Scientist: The target is an ArsR/SmtB family transcription factor from Bacillaceae: MYMQIERFNDGAEVLKVLAHPTRIALVNFMIEKGPVNVTTLYEAFGMPQSTISQHLSRLKSVKIVSGTRRGLEIYYEVKDKRVENILNAVVSA

The starting binder is an antibody Fv: VH: EVQLQQSGPELVKPGASVKISCKASGYTFTKYALHWVKQSHGKSLEWVGYTAPKVGFTGYNQKFKSKATLTLDNSSRTAYMELRSLTSEDSAVYYCVRTLTRKKTVYPAYWGQGTTLTVSS VL: DIKMTQSPSSMYASLGERVTITCKASQGISNELSWFQQKPGKSPKTLIYRASYLDDGVPSRFSGSGSGQDYSLTISSLEYEDMGIYYCLQNLDDPYTFGAGTKLELK

Predicted complex (target, then binder):
């Protein structure tokens, strides 16, 4: 039986979530800097913590990033190994 | 202490470009984001975009993405907004605004004095 | 885009009067709302950030309240220097958007 459309659902959701300039920038920053906490992100990007947390929640929901507790902080890092290749393909310069 | 000194008024012809400057002093220039805001003659304020120098990120209001280019020069502690293909709709007062980080948020805190742009034939 | 509906568009008030200005967001903004005052010929001055916090140097007669979609700026006892135009701004989601302003005039 032909079930091939359903195998693209995961990839389509990843691309949909990445289709936002702020989320692309956050992912690129985490690829470059490695694990970072929310405070580092909201200060570096100059955005409210609530704004950053909403973007991280979207990225986490499709497993692009994961959070790991380190002491009293949660550190986020990119887990989807395809995402760096996707960004390199679509970001010119 | 914190000061944002903008360049002076501009009178330009339609079709031209203009580059408005915002020189910052009294703080570490790369630590805070700088925003640009357009105010049309006693009407609503519109956010143009911002630069976050620590991450090298520039965010634009989609409405202004084809109109404005936001840049920084860290050595001169100056932010720039270039407006291109000017029309009378671009006549406004433009502000640069520095943010402040407090209580888990980032908010506009220091406003430049404004730069009046007049586009007339 | 998040639309900010500010009310009233203008009002007259007497010295010592309690004044309330409202902003309604088209969706919840998680208290990411600022209030500004602008006097004629001057740049805006920030009064309130994150819905309810006074910026440095702002007189305590100003206060902000609200949550979700509904926010208010209150001046507990109007003073002469409080005349001007008041704006709200949501800064939760880009593009950041302003209310249309409320002109406050002395009666």
């Amino acid at each position: 039986m032909y079930m091939q459309i359903e195998r693209f659902n995961d990839g389509a959701e990843v691309l949909k979530v990445l289709a936002h300039p702020t989320r692309i920038a956050l992912v690129n920053f985490m690829i470059e800097k490695g694990p970072v906490n929310v405070t580092t992100l909201y200060e570096a990007f100059g955005m409210p913590q609530s704004t950053i947390s909403q973007h991280l929640s979207r990225l986490k929901s499709v497993k692009i990033v994961s959070g790991t507790r380190r002491g009293l902080e949660i550190y986020y890092e990119v887990k989807d190994k395809r995402v760096e290749n996707i960004l390199n393909a679509v970001v010119s310069a | 202490e914190v000061q944002l000194q903008q360049s002076g008024p501009e009178l330009v012809k339609p079709g031209a470009s203009v580059k408005i400057s915002c020189k910052a002093s009294g703080y570490t220039f790369t630590k805070y984001a700088l925003h640009w805001v357009k105010q049309s003659h006693g009407k609503s304020l519109e956010w143009v975009g911002y630069t976050a120098p620590k991450v090298g990120f520039t965010g634009y209001n989609q409405k202004f993405k084809s109109k404005a280019t936001l840049t920084l020069d860290n050595s001169s502690r100056t932010a720039y907004m270039e407006l291109r293909s000017l029309t009378s709709e671009d006549s406004a007062v433009y502000y640069c605004v520095r943010t402040l980080t407090r209580k888990k948020t980032v908010y506009p805190a220091y406003w430049g004095q404004g730069t009046t742009l007049t586009v007339s034939s | 885009d998040i639309k900010m509906t500010q009310s009233p568009s203008s009002m007259y008030a007497s010295l010592g009067e309690r004044v309330t200005i409202t902003c309604k967001a088209s969706q919840g903004i998680s208290n990411e709302l600022s209030w500004f005052q602008q006097k004629p010929g001057k740049s805006p001055k920030t009064l309130i950030y994150r819905a309810s916090y006074l910026d440095d140097g702002v007189p305590s007669r100003f206060s902000g309240s609200g949550s979700g979609q509904d926010y208010s700026l209150t001046i507990s006892s109007l003073e002469y220097e409080d005349m001007g135009i008041y704006y709200c701004l949501q800064n939760l989601d880009d593009p950041y958007t302003f209310g249309a302003g409320t002109k406050l005039e002395l009666k």

Where do they meet?

Colleague: Mainly along target residues Tyr42 to Thr51, a loop and its flanking helices, and at a helical patch around target Ala25. Numbering is sequential along each chain. Every structure and binding outcome here comes from computational prediction, with nothing measured.

Scientist: Light-chain Y96L replaces a CDR-L3 tyrosine that grazes target Met47 and Pro48. Where does this mutant land relative to the start?

Colleague: Above it in predicted binding, so it becomes the current lead. Leucine makes no lasting target contact, so the contacts leave the gain unexplained.

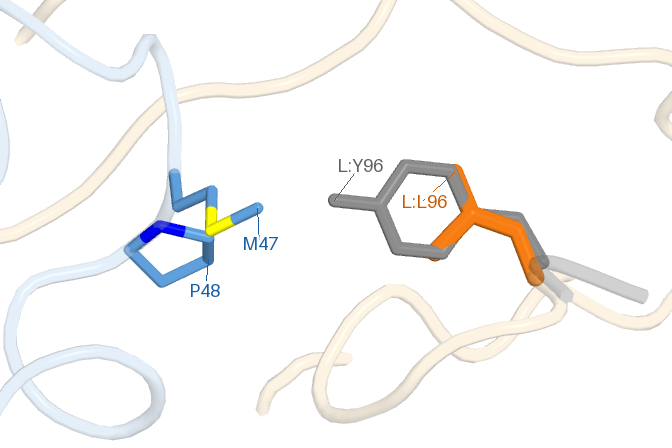
Light-chain Y96L near target Met47 and Pro48, with the old side chain gray, the new one orange and target residues blue. Only one of the repeated predictions is pictured each time, with dashes for its possible hydrogen bonds; the text goes by what most predictions agree on, which may be fewer bonds.

Scientist: Heavy-chain T101I changes a CDR-H3 threonine resting on target Tyr42. Is that a gain or a loss?

Colleague: Seemingly a gain, by the prediction, and it is kept. Isoleucine lies against target Glu43 instead, where its longer hydrocarbon side chain may suit the glutamate's nonpolar stem.

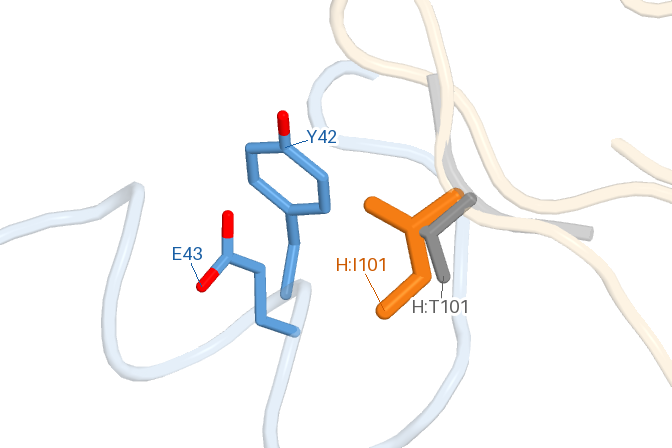
Heavy-chain T101I with target Tyr42 and Glu43.

Scientist: Now heavy-chain T58I, T99S and V106N come with light-chain L92F. Neither threonine has a steady target contact. The valine touches target Tyr42, Gly46 and Met47, while the leucine touches target Ser50 and Gln54 and hydrogen-bonds through its backbone to Thr51. True or false: the set strengthens binding.

Colleague: True, predicted binding improves, and all four join the current lead. Heavy-chain Asn106 hydrogen-bonds to the target Tyr42 backbone while still touching Gly46 and Met47, and the backbones of heavy-chain Arg102 and Lys104 gain bonds to that tyrosine. Light-chain Phe92 adds packing against target Thr51, while heavy-chain Ile58 and Ser99 make no steady contact. The new hydrogen bonds may anchor CDR-H3, but no single mutation can be credited.

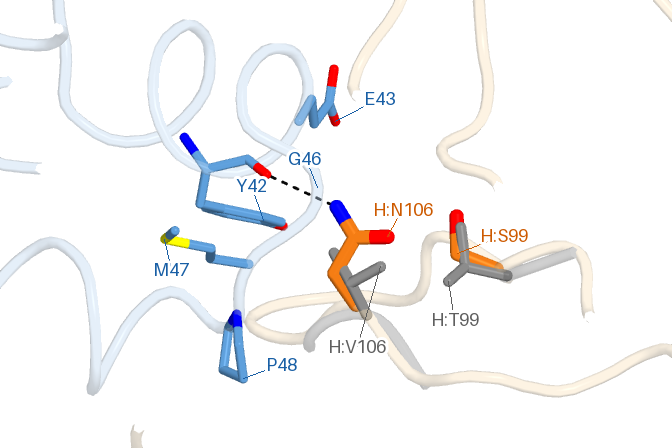
Heavy-chain V106N and T99S with target Tyr42, Gly46 and Met47.

Scientist: Heavy-chain I101V shortens the isoleucine against target Glu43. In which direction does it push binding?

Colleague: Downward in the model, so isoleucine stays. Valine still reaches target Glu43, but heavy-chain Arg102 loses its bond to target Tyr42. Isoleucine's extra carbon may help seat the loop.

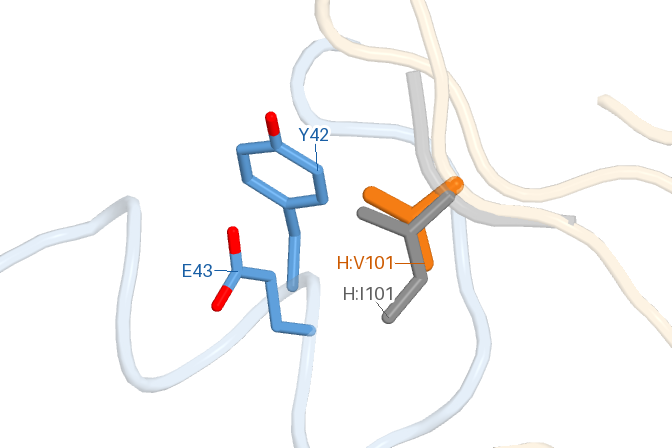
Heavy-chain I101V beside target Tyr42 and Glu43.

Scientist: Heavy-chain A52G removes a CDR-H2 methyl group touching target Phe45. Is it true that binding would be unaffected?

Colleague: No, predicted binding drops sharply. Glycine loses that contact, heavy-chain Val55 leaves target Ala44 and Phe45, and the heavy-chain Arg102 bond goes. New contacts from heavy-chain Pro53 and Phe57 do not compensate. The methyl probably holds CDR-H2 in position.

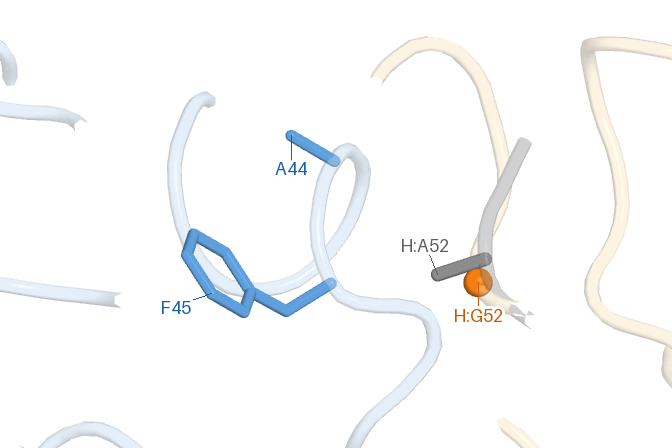
Heavy-chain A52G with target Ala44 and Phe45.

Scientist: Heavy-chain F57R replaces the CDR-H2 ring lying on target Pro21, Thr22 and Ala25. Where does it land against the current lead?

Colleague: Far below it in the prediction, with no reliable binding arrangement from which to read contacts. A flexible, charged arginine plausibly suits this largely nonpolar patch poorly.

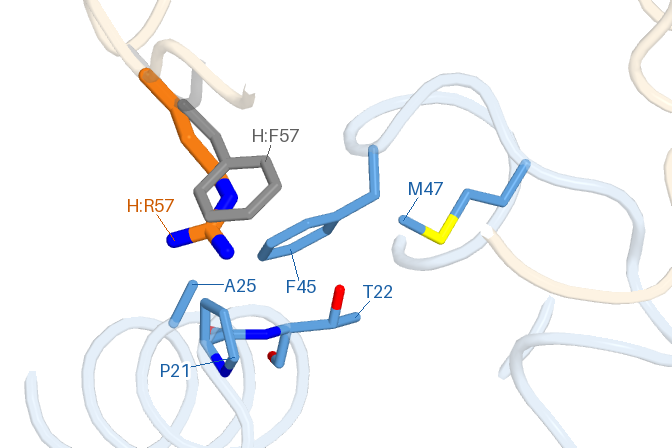
Heavy-chain F57R, overlaid on the earlier design's pose, near target Pro21, Thr22 and Ala25.

Scientist: Heavy-chain N106F replaces the asparagine that bonds to the target Tyr42 backbone and touches Gly46 and Met47. Gain or loss?

Colleague: Seemingly a large loss, and the model cannot place the antibody with confidence. Phenylalanine cannot supply that side-chain hydrogen bond and may be too bulky so close to the target loop.

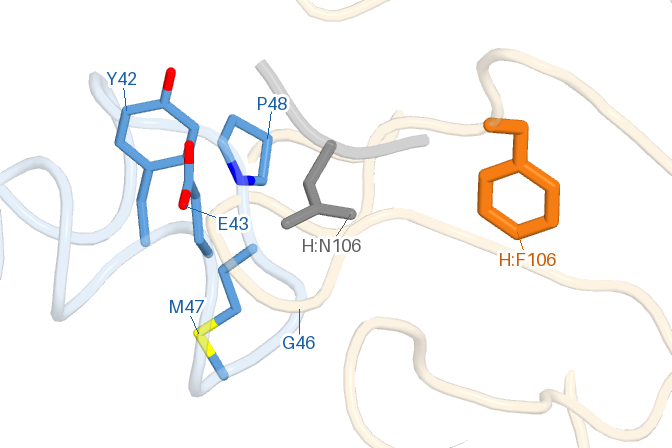
Heavy-chain N106F, overlaid on the earlier design's pose, near target Tyr42, Gly46 and Met47.

Scientist: Heavy-chain K104E reverses a CDR-H3 charge. The lysine rests on target Gln49, and its backbone bonds to both Gln49 and Tyr42. True or false: this strengthens binding.

Colleague: False; predicted binding gets much weaker, and no dependable complex emerges. Repulsion from nearby target Glu43 is one possible cause.

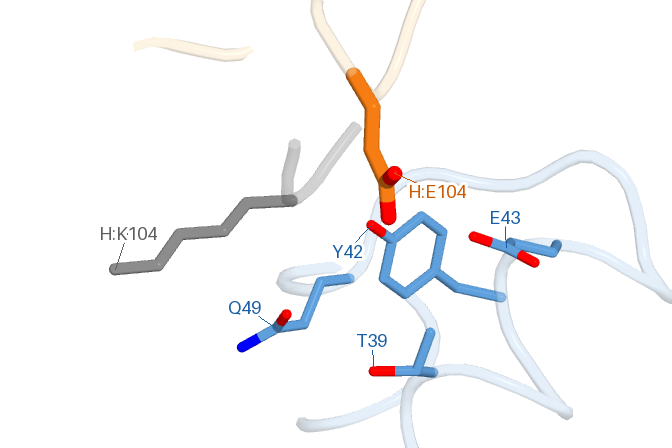
Heavy-chain K104E, overlaid on the earlier design's pose, near target Tyr42, Glu43 and Gln49.

Scientist: Heavy-chain Y50K replaces a CDR-H2 tyrosine that bonds to the target Phe45 backbone and leans on Met47. Which way does binding move?

Colleague: Steeply downward, as computed. Lysine bonds to the backbones of target Phe45 and Gly46 but loses the Met47 packing. Heavy-chain Ile101 gains contact with target Tyr42, while heavy-chain Lys54, Phe57 and Arg102 give up contacts. Hydrogen bonding apparently cannot replace the ring.

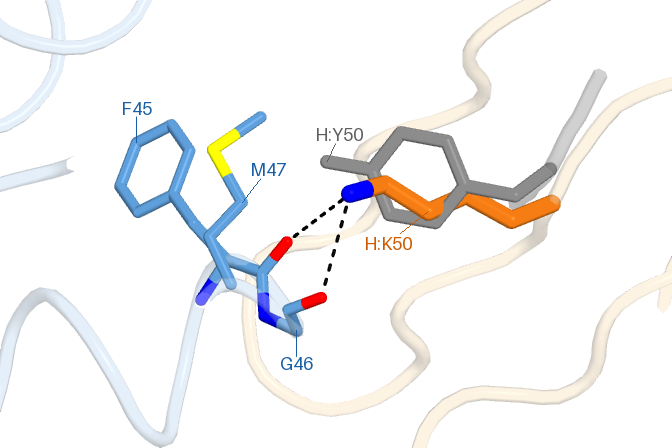
Heavy-chain Y50K with target Phe45, Gly46 and Met47.

Scientist: Take heavy-chain V55F and T105A with light-chain F92Y and D94E. On the target, the valine touches Phe29, Ala44 and Phe45, and the phenylalanine touches Ser50, Thr51 and Gln54. The threonine only brushes target Tyr42, Pro48 and Gln49, and the aspartate grazes Thr22. Would binding be unaffected?

Colleague: No, it is predicted to fall a long way. Heavy-chain Phe55 trades target Phe45 for Lys33, and heavy-chain Ala52, Lys54 and Arg102 lose contacts, though heavy-chain Phe57 picks up target Phe45. Light-chain Tyr92 bonds to target Gln54 but loses its packing, light-chain Glu94 skims target Met47, and heavy-chain Ala105 has no steady contact. Crowding in CDR-H2 may contribute, but the mutations' effects cannot be separated.

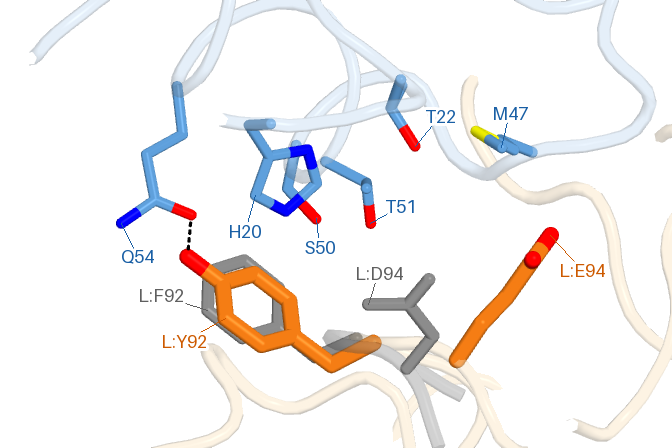
Light-chain F92Y and D94E with target Thr22, Met47, Ser50, Thr51 and Gln54.

Scientist: Heavy-chain Y50W enlarges the ring that touches target Met47 and bonds to the Phe45 backbone. Where does this mutant land?

Colleague: Below the current lead in predicted binding. Tryptophan lies against target Phe45 and Met47 without the hydrogen bond, and light-chain Phe92 stops packing against target Thr51. Tyrosine seems to fit because it offers both ring and hydroxyl.

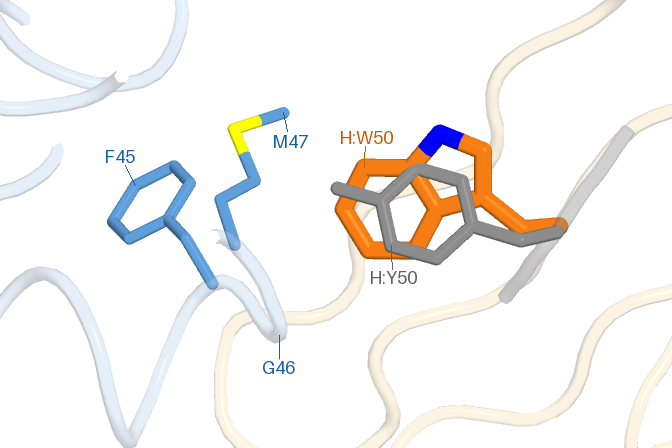
Heavy-chain Y50W beside target Phe45, Gly46 and Met47.

Scientist: Heavy-chain V55W replaces the CDR-H2 valine set among target Phe29, Ala44 and Phe45. A gain or a loss, in your view?

Colleague: A large predicted loss. Like phenylalanine here, tryptophan reaches target Lys33 and leaves Phe45. Heavy-chain Tyr50, Phe57 and Arg102 also lose contacts, suggesting that a big ring displaces the surrounding interface.

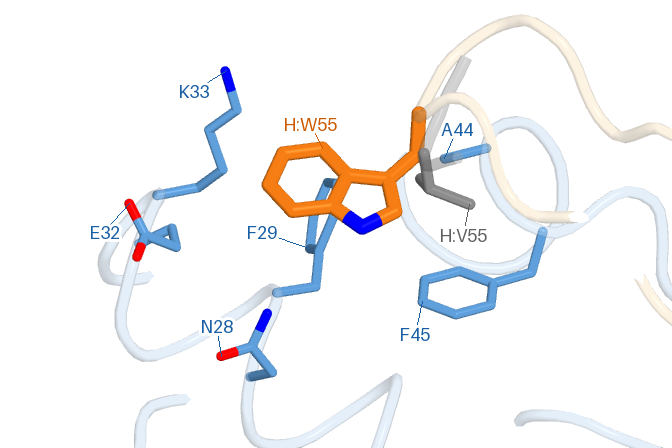
Heavy-chain V55W with target Phe29, Lys33, Ala44 and Phe45.

Scientist: Light-chain F92I removes the CDR-L3 ring lying across target Ser50, Thr51 and Gln54. True or false: binding strengthens.

Colleague: False; predicted binding is essentially unchanged, and phenylalanine stays. Isoleucine keeps the packing against target Ser50 and Thr51 and the backbone bond to Thr51. Contact with target Gln54 goes, as does light-chain Glu32's bond to target Ser50, so both may be dispensable.

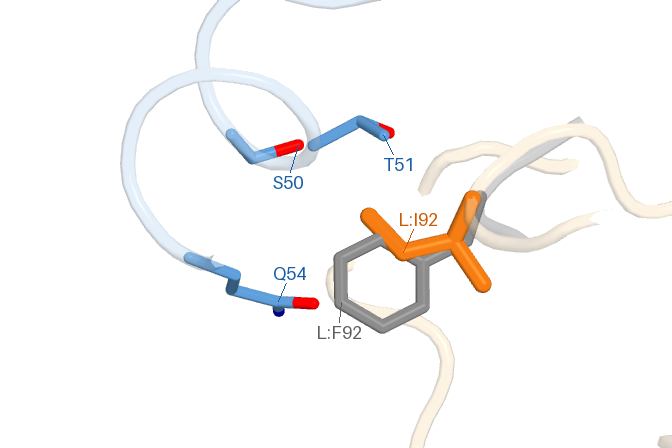
Light-chain F92I with target Ser50, Thr51 and Gln54.

Scientist: Consider heavy-chain V55I, I101M, K104V and N106S together. The old residues meet the target around Phe45, Glu43, Gln49 and Tyr42, respectively. In which direction does the set push binding?

Colleague: Downward, according to the model. The first three retain their contacts, while heavy-chain Ser106 bonds to the backbone of target Gly46 instead of Tyr42. Heavy-chain Lys54 leaves target Ala44, and light-chain Glu32 loses its bond to target Ser50. The shifted bond might matter, but no mutation is isolated.

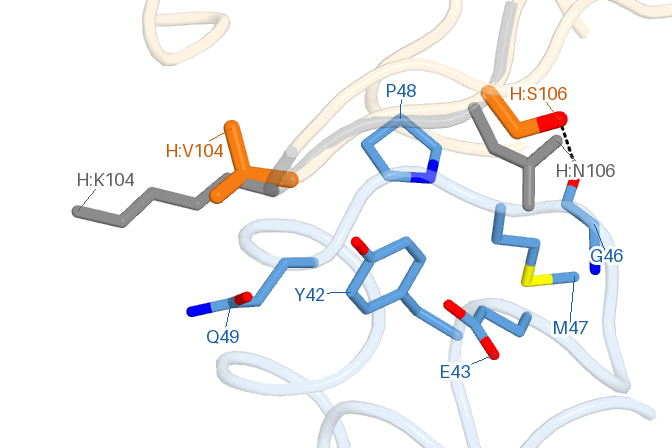
Heavy-chain N106S and K104V with target Tyr42, Gly46 and Gln49.

Scientist: Heavy-chain K104D replaces the lysine that lies along target Gln49 and makes backbone bonds to it and Tyr42. Is it true that binding would stay the same?

Colleague: No, expected binding drops greatly. Aspartate keeps the backbone bonds but loses the packing, and the heavy-chain Arg102 bond disappears. Taken with glutamate, this suggests that negative charge is unwelcome here.

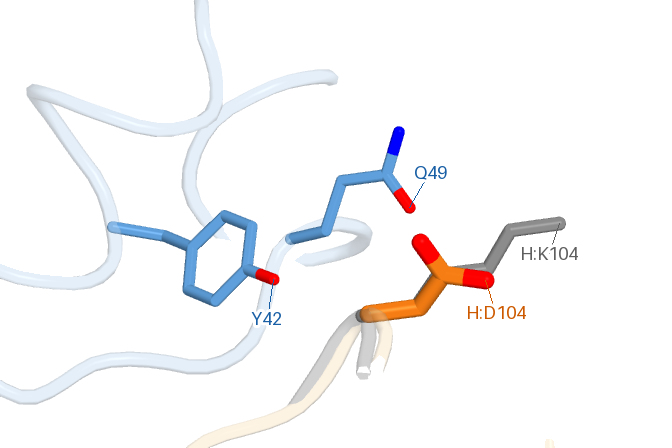
Heavy-chain K104D with target Tyr42 and Gln49.

Scientist: Heavy-chain N106R replaces the asparagine tucked against target Gly46, Met47 and the Tyr42 backbone. Where does it land relative to the current lead?

Colleague: Far below it, as predicted, with no trustworthy placement on the target. As with phenylalanine, size is the likely problem.

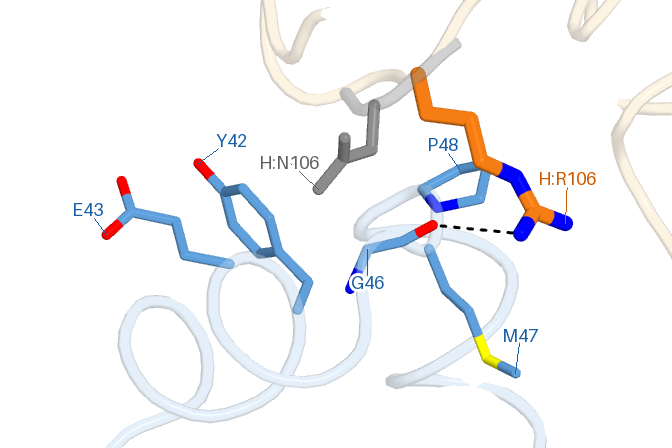
Heavy-chain N106R, overlaid on the earlier design's pose, near target Tyr42, Gly46 and Met47.

Scientist: Which design is best overall?

Colleague: The one with heavy-chain T58I, T99S, T101I and V106N and light-chain L92F and Y96L. Its predicted binding is far better than the start's, and its interface is confidently modelled: VH: EVQLQQSGPELVKPGASVKISCKASGYTFTKYALHWVKQSHGKSLEWVGYTAPKVGFIGYNQKFKSKATLTLDNSSRTAYMELRSLTSEDSAVYYCVRSLIRKKTNYPAYWGQGTTLTVSS VL: DIKMTQSPSSMYASLGERVTITCKASQGISNELSWFQQKPGKSPKTLIYRASYLDDGVPSRFSGSGSGQDYSLTISSLEYEDMGIYYCLQNFDDPLTFGAGTKLELK

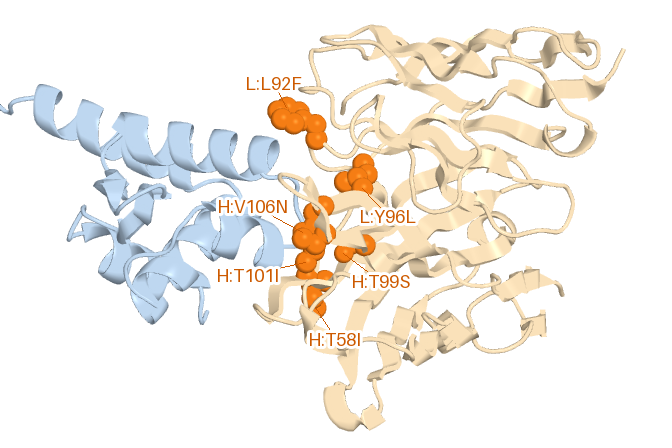
The final complex, with the target pale blue, the binder pale orange and side chains that differ from the start as orange spheres.

Scientist: What does this target want from a binder?

Colleague: The predictions favor a close-fitting heavy-chain CDR-H2: Tyr50 for both packing and a hydrogen bond, compact Ala52 and Val55 against target Phe45, and an aromatic residue at heavy-chain 57 on the helical patch. In heavy-chain CDR-H3, they favor nonpolar Ile101, long-chained Lys104 and small, polar Asn106, with hydrogen bonds from the loop to target Tyr42 and Gln49. Light-chain 92 accepts either phenylalanine or isoleucine, and light-chain 96 does better with leucine than tyrosine. On the heavy chain, the predictions argue against bulk at 55 or 106, acids at 104, glycine at 52, and trading the rings at 50 or 57 for positive charges.